The starting design is a nanobody that sits on the GOLD domain of human SEC14-like protein 5, with its CDR3 loop paired along a target strand.

Target sequence: SETYHSASVLRGAPHEVAVEILEGESVITWDFDILRGDVVFSLYHTKQAPRLGAREPGTRASGQLIDKGWVLGRDYSRVEAPLVCREGESIQGSHVTRWPGVYLLQWQMHSPPSSVACSLPGVDDVLTALHSPGPKCKLLYYCEV

Starting nanobody: EVQLVESGGGVVQPGGSLRLSCAASGFTLSDYKMYWYRQAAGIERELIASINYRGVTYYVDSVKGRFTISRDNSENTMYLQMNSLRAEDTGLYYCARTQYDILDKIYRSRRSDFYWGQGTLVTVSS

Predicted complex (target, then binder):
């Protein structure tokens, strides 16, 4: 029988799942629980082949798949508004694809903006660079086409 | 009125087995994602198993291979078969249902808003 997959998400280390769509108007569904921490869920589309990360059983490809050199809007595009998901939430949703290609489900650590950094001109990158990684986020997910 | 009633808890020796039941009323069990949680003394509830409307299951690593979640839709009841029980399995076992199902237009359920049963006590001791 099919099972859920688990993922850990750290600052700068999102978890991503690639789903290849051969025909437009397919339906991608997702179902996940946030066990620890807060995450932002995003859905992207790209025509580029993603870098293969760790392959989890029952998924096509998963891991950290978006290349750090990719530019949003050029190399991949957002197809659903990002969704902030809080610890203890169960999220279910779907997307009807318009285009063939690779769709990327992404869970990244939710990092609310620093009120000090946002409001003070000249706050330099030193404070940002010295931030230790936040707590590890954990989720359980299942997706299918 | 939505109700969940757990039963089947008891005292068992290490290595033993128990089958827990979660009888649901006021809703169709197969329309919802359902959970088993456990709570040891002094610890927050831990998710140990779940089953969604498609029958897709989850087990936490500490119970994988020993516990089996299942459901009988004709009896509107979910089960947890617990084999090879260990002392660390001792605790209160709760079943829970998400706030909304796949038929609602709202797809976000908060754990604090789940429907919870009263719990059934499992004690594993010699």
């Amino acid at each position: 029988s099919e099972t859920y997959h688990s993922a850990s998400v750290l600052r700068g280390a999102p978890h991503e799942v690639a789903v290849e769509i051969l025909e437009g108007e397919s339906v991608i569904t997702w179902d996940f629980d946030i066990l620890r921490g807060d995450v932002v869920f995003s859905l992207y589309h790209t025509k580029q082949a993603p870098r293969l990360g760790a392959r989890e059983p029952g998924t096509r490809a998963s891991g950290q798949l978006i290349d750090k050199g990719w530019v949003l809007g050029r190399d991949y595009s957002r197809v659903e508004a990002p969704l902030v998901c809080r610890e203890g939430e169960s999220i279910q949703g779907s997307h009807v694809t318009r285009w063939p290609g690779v769709y990327l489900l992404q869970w990244q650590m939710h990092s609310p903006p620093s009120s000090v950094a946002c409001s003070l001109p000249g706050v330099d990158d030193v404070l940002t660079a010295l931030h230790s990684p936040g707590p590890k986020c954990k989720l359980l997910y299942y997706c299918e086409v | 009125e939505v109700q969940l009633v757990e039963s089947g808890g008891g005292v068992v020796q290490p290595g033993g087995s128990l089958r827990l039941s979660c009888a649901a009323s006021g809703f169709t069990l197969s329309d919802y994602k359902m959970y088993w949680y456990r709570q040891a003394a002094g610890i927050e509830r831990e998710l140990i198993a779940s089953i969604n409307y498609r029958g897709v299951t989850y087990y936490v690593d500490s119970v994988k291979g020993r516990f089996t979640i299942s459901r009988d839709n004709s009896e509107n009841t979910m089960y947890l078969q617990m084999n090879s029980l260990r002392a660390e399995d001792t605790g209160l076992y709760y079943c829970a249902r998400t706030q909304y199902d796949i038929l609602d237009k709202i797809y976000r359920s908060r754990r604090s808003d789940f429907y919870w049963g009263q719990g059934t006590l499992v004690t594993v001791s010699s």

Residues are numbered sequentially along each chain, not by an antibody scheme. The binder's Tyr107, Ser109 and Arg111 make backbone hydrogen bonds with target Gln92, Ser90 and Gly88. Binder Lys33, Arg54 and Arg108 meet acidic side chains, while CDR2 gathers around target Tyr4. All structures and binding effects described here are computed, and none has been measured in a laboratory.

## What does Y107I do?

Y107I leaves predicted binding about the same. Isoleucine keeps tyrosine's backbone bond with target Gln92 and also rests against that residue, so this CDR3 pairing does not seem to need an aromatic ring. The starting design remains the current lead.

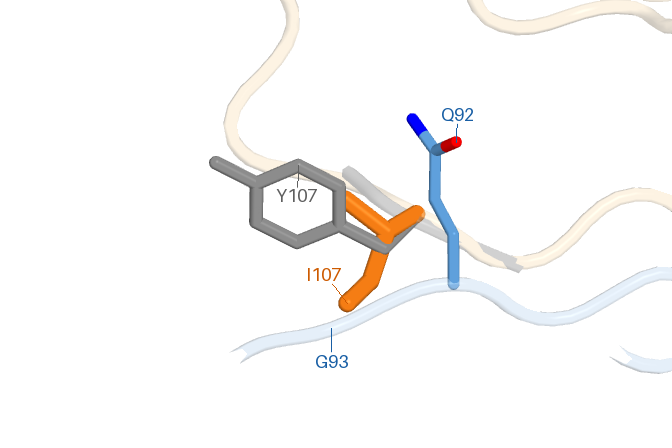
Y107I beside target Gln92 and Gly93, with the old side chain gray, the new one orange and target residues blue. The close-ups each come from a single predicted structure, whose polar contacts are dashed; some don't hold up in repeat predictions, and the text doesn't count them.

## How does K33N/S50W fare?

K33N/S50W is predicted to impair binding severely. In CDR1, Asn33 trades lysine's salt bridges with target Asp31 and Asp33 for hydrogen bonds to Asp31 and Gln92. In CDR2, Trp50 newly reaches target Tyr4, Asp33 and Leu140. Lost charge pairing or added bulk could be responsible.

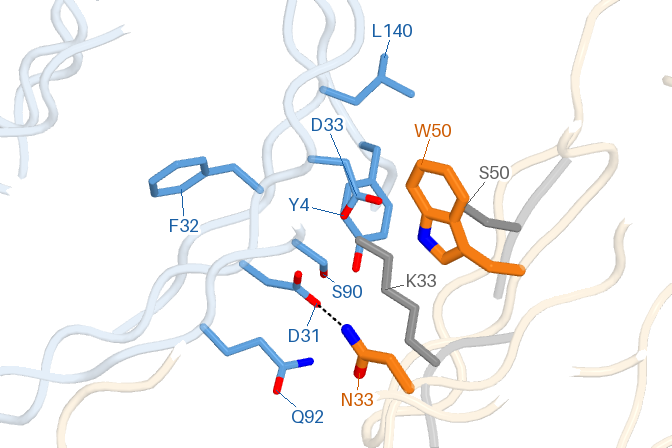
K33N/S50W with target Tyr4, Asp31, Asp33, Gln92 and Leu140.

## What about S109N/R111S?

S109N/R111S comes out behind in the prediction. Binder Asn109 keeps the backbone pairing with target Ser90 and adds contact there, but Ser111 loses arginine's backbone bond with target Gly88 and only grazes it. That end of the paired strand may loosen.

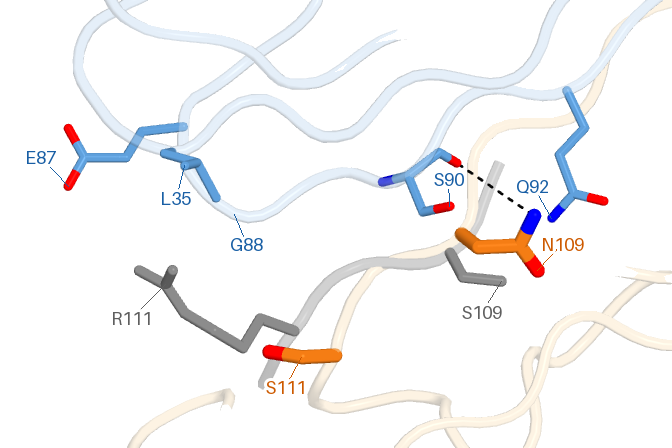
S109N/R111S with target Gly88 and Ser90.

## Does V56P matter?

With V56P, the modelled interaction gets stronger. This CDR2 position stays against target Tyr4 and Tyr142 while exchanging Thr3 for Glu2. Proline's compact ring restricts the backbone and may steady the loop beside the target's first residues. This candidate becomes the current lead.

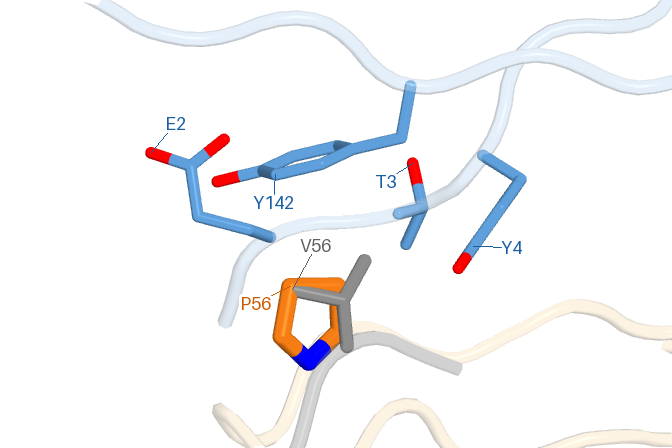
V56P among target Glu2, Thr3, Tyr4 and Tyr142.

## What happens with P56V/Y107G?

P56V/Y107G comes out level with the current lead in the prediction and is not kept. Binder Val56 returns from target Glu2 to Thr3, and Gly107 retains the backbone bond with target Gln92 without tyrosine's packing. Since valine alone trails proline, glycine may be compensating.

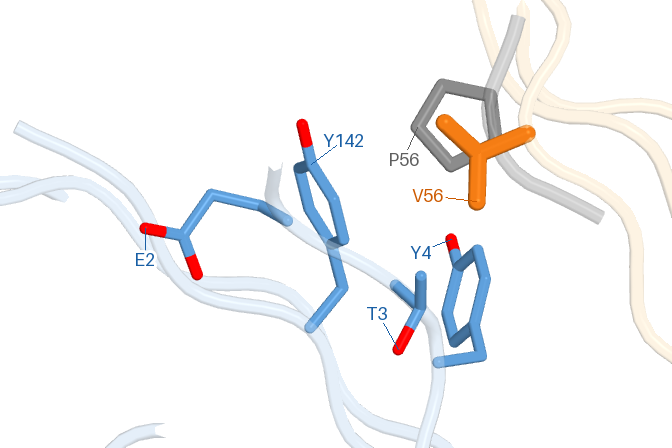
P56V among target Glu2, Thr3, Tyr4 and Tyr142.

## What does S109N do alone?

S109N is expected to reduce affinity. Asparagine preserves the backbone bond with target Ser90 and presses against it, but binder Asn52 loses its hydrogen bond to target Asp31, and binder Tyr100 leaves target Gln92. A larger side chain here may shift the surrounding interface.

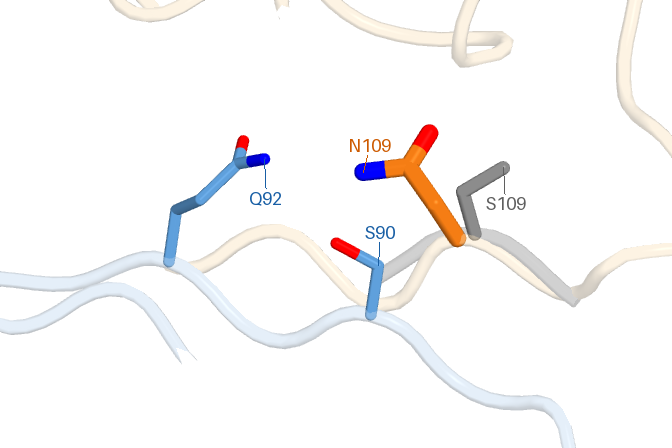
S109N beside target Ser90 and Gln92.

## And S109L?

S109L makes the nanobody far less likely to bind, by the model. The backbone bond with target Ser90 survives, but binder Arg111 loses its hold on target Gly88. Together with the asparagine result, this suggests that the paired strand best accommodates a small side chain here.

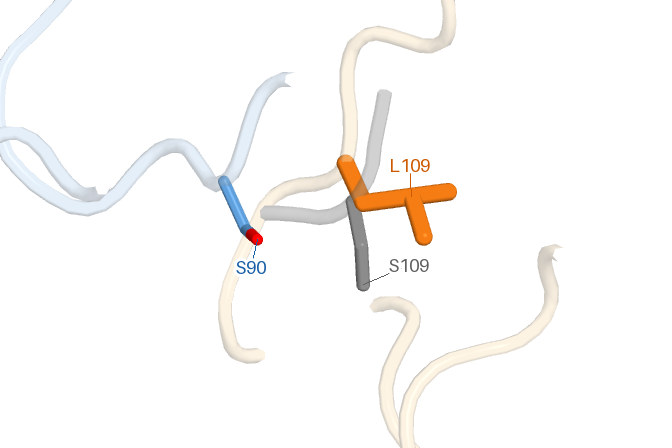
S109L beside target Ser90.

## How does K33M/K105N compare?

K33M/K105N falls far behind in the prediction, and the model cannot place this candidate reliably, so its contacts are unknown. In the current lead, Lys33 bridges target Asp31 and Asp33, whereas CDR3's Lys105 only skims the target. Losing the charge at binder position 33 is the likelier cause, though it is not isolated.

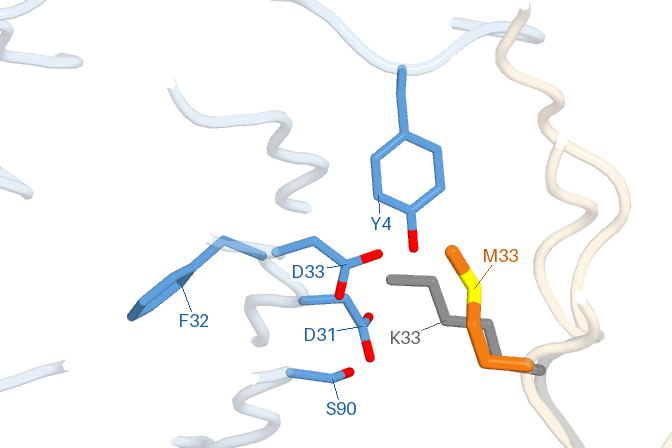
K33M with target Tyr4, Asp31 and Asp33.

## Does T57V change anything?

T57V has no clear effect on expected affinity and is set aside. Valine, like threonine, pairs its backbone with target Glu2 and Tyr4, and it adds a backbone bond to Thr3. The two side chains are similar in shape, and the hydroxyl appears dispensable at this CDR2 position.

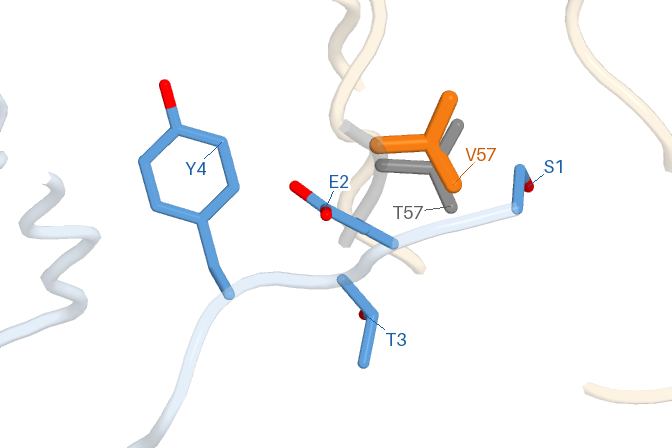
T57V alongside target Glu2, Thr3 and Tyr4.

## What comes of K33T/T57Y?

The modelled interaction gets much weaker with K33T/T57Y. Binder Thr33 makes no lasting contact, so lysine's salt bridges vanish. Binder Tyr57 abandons the backbone pairing to lie against target Tyr4, Asp33 and Leu140, while binder Tyr35 loses its bonds to target Asp33 and Ser90. Either replacement could drive this rearrangement.

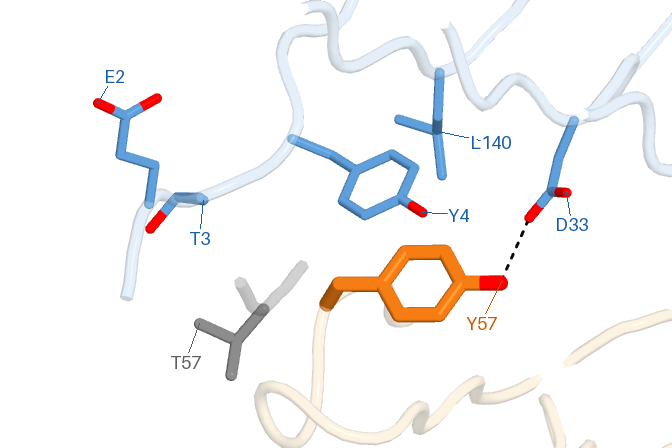
T57Y with target Glu2, Tyr4, Asp33 and Leu140.

## Where does Y53N/R108Y land?

Y53N/R108Y is predicted to impair binding. CDR2's Asn53 hydrogen-bonds to target Gln92, which tyrosine only brushes. CDR3's Tyr108 still touches target Leu83 and Ile91, but lacks arginine's salt bridge with Glu89 and its bond to the Val84 backbone. Those losses plausibly outweigh the gain.

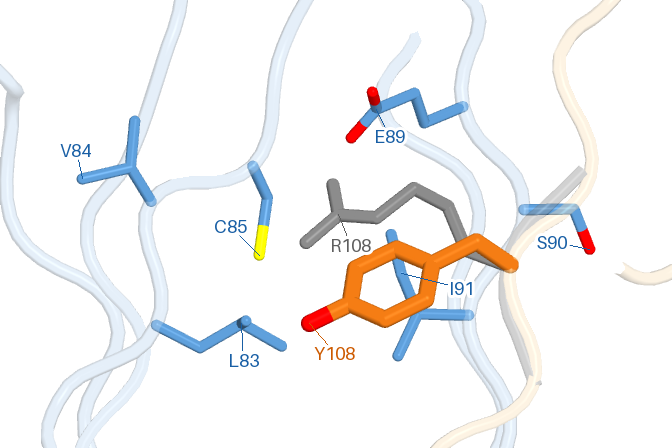
R108Y with target Leu83, Val84, Glu89 and Ile91.

## What about R108A?

R108A is expected to reduce affinity. Alanine scarcely reaches the target, forfeiting arginine's contacts with Leu83, Val84, Glu89 and Ile91, and binder Arg111 parts from target Gly88. Both candidates altering binder position 108 point to a preference for a long, positive side chain.

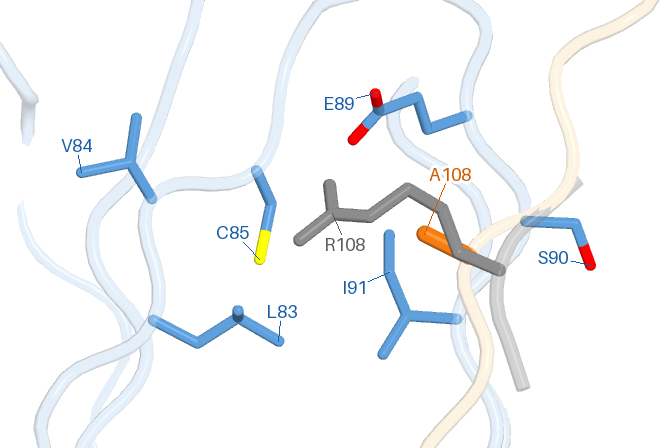
R108A with target Leu83, Val84, Glu89 and Ile91.

## What does Y107G do alone?

Y107G comes out slightly ahead in the prediction and joins V56P in the current lead. Glycine gives up tyrosine's packing against target Gln92 but keeps the backbone bond, and the backbones of binder Asp101 and Asp104 now bond to Gln92 too. Removing the side chain may let CDR3 settle around that glutamine.

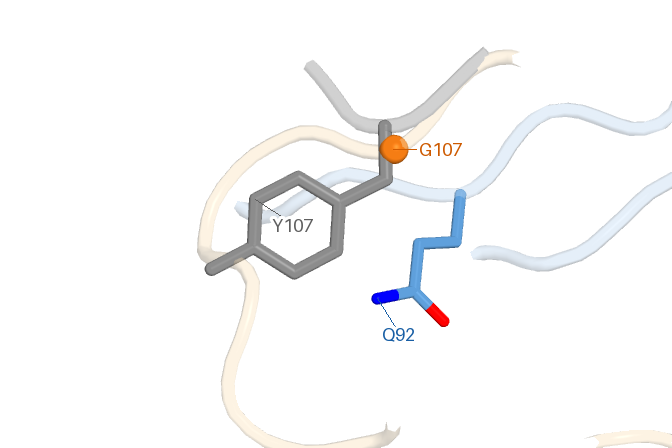
Y107G beside target Gln92.

## How does G107T fare?

G107T leaves the nanobody less likely to bind, by the model. Threonine maintains the backbone pairing with target Gln92, but binder Tyr53 and Asp101 lose their hydrogen bonds to that residue. Glycine's flexibility or small size may be what permits those bonds.

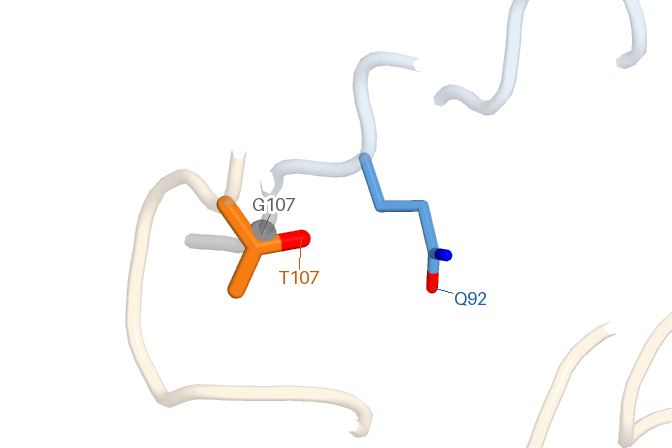
G107T beside target Gln92.

## What follows from P56F?

With P56F, the modelled interaction gets weaker. Phenylalanine touches target Glu2, Tyr4 and Tyr142 just as proline does, yet binder Asn52, Tyr53 and Tyr58 lose contacts with target Asp31, Gln92 and Tyr4, respectively. A bulky residue without proline's constraint may unsettle CDR2.

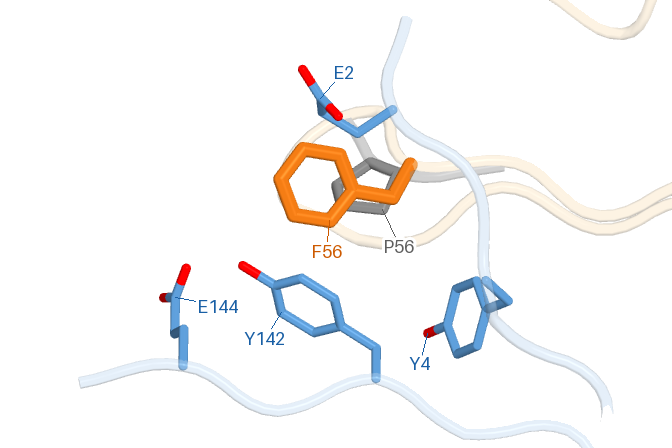
P56F among target Glu2, Tyr4 and Tyr142.

## Does N52I make a difference?

N52I is predicted to impair binding. Isoleucine still leans on target Tyr4, but cannot supply asparagine's hydrogen bonds to Tyr4 and Asp31. Binder Lys33 also fits less closely against target Asp31. This partly acidic patch seems to prefer a polar partner in CDR2.

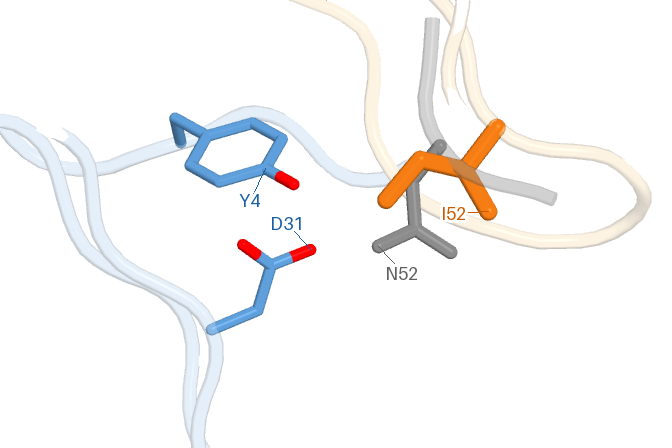
N52I with target Tyr4 and Asp31.

## What happens with I102S/D104R?

I102S/D104R is predicted to improve binding slightly, and both CDR3 replacements enter the current lead. Binder Ser102 gains a backbone bond to target Gln92, which isoleucine hardly meets, and Arg104 keeps the one aspartate makes. Binder Asn52 and Tyr53 lose hydrogen bonds, however, so the contacts do not fully explain the gain, and neither replacement can be credited alone.

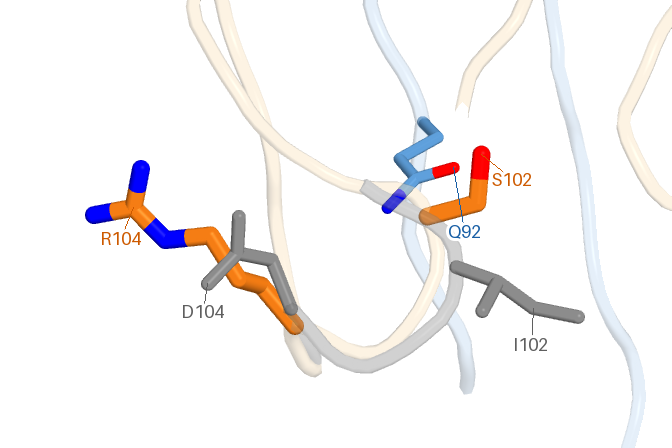
I102S/D104R around target Gln92.

## How does R54W compare?

R54W is about as likely to bind as the current lead, by the model, and is not adopted. This CDR2 position exchanges a salt bridge with target Glu144 for contact with target Tyr142. Aromatic packing may make up for the lost charge pair.

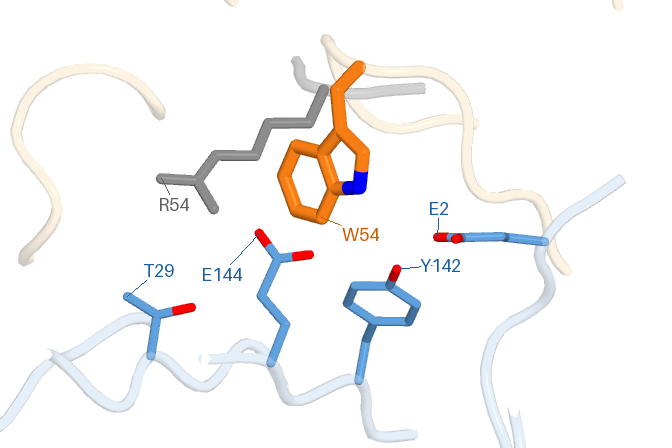
R54W with target Tyr142 and Glu144.

## What does this target want from a binder?

The best design overall carries V56P/I102S/D104R/Y107G. It comes out far ahead of the start in the prediction, and its interface is modelled with confidence.

Final nanobody: EVQLVESGGGVVQPGGSLRLSCAASGFTLSDYKMYWYRQAAGIERELIASINYRGPTYYVDSVKGRFTISRDNSENTMYLQMNSLRAEDTGLYYCARTQYDSLRKIGRSRRSDFYWGQGTLVTVSS

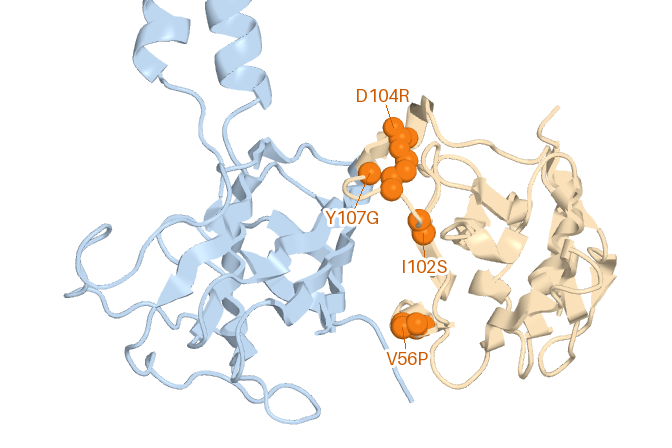
The whole final complex, with the target pale blue, the binder pale orange and side chains that differ from the start as orange spheres.

The predictions favor a CDR3 that pairs its backbone with target Gly88, Ser90 and Gln92. In the binder, that means a small serine at 109, arginine at 108 to reach target Glu89 and Val84, and a slight preference for glycine at 107. Binder Ser102 and Arg104 help a little as a pair, and Arg111 seems worth keeping, although no candidate changes it alone.

Around target Tyr4, Asp31 and Asp33, the model favors a binder with compact Pro56, polar Asn52, intact Tyr35 hydrogen bonds, and threonine or valine at 57. A positive Lys33 probably matters too: every candidate lacking it falls far behind, though each carries a second replacement. Binder position 54 accepts either arginine or tryptophan.

The predictions argue against enlarging binder position 109, putting phenylalanine at 56 or threonine at 107, and removing charged or polar partners at 33, 52 and 108. New side-chain contacts do not appear to repay the loss of backbone pairing.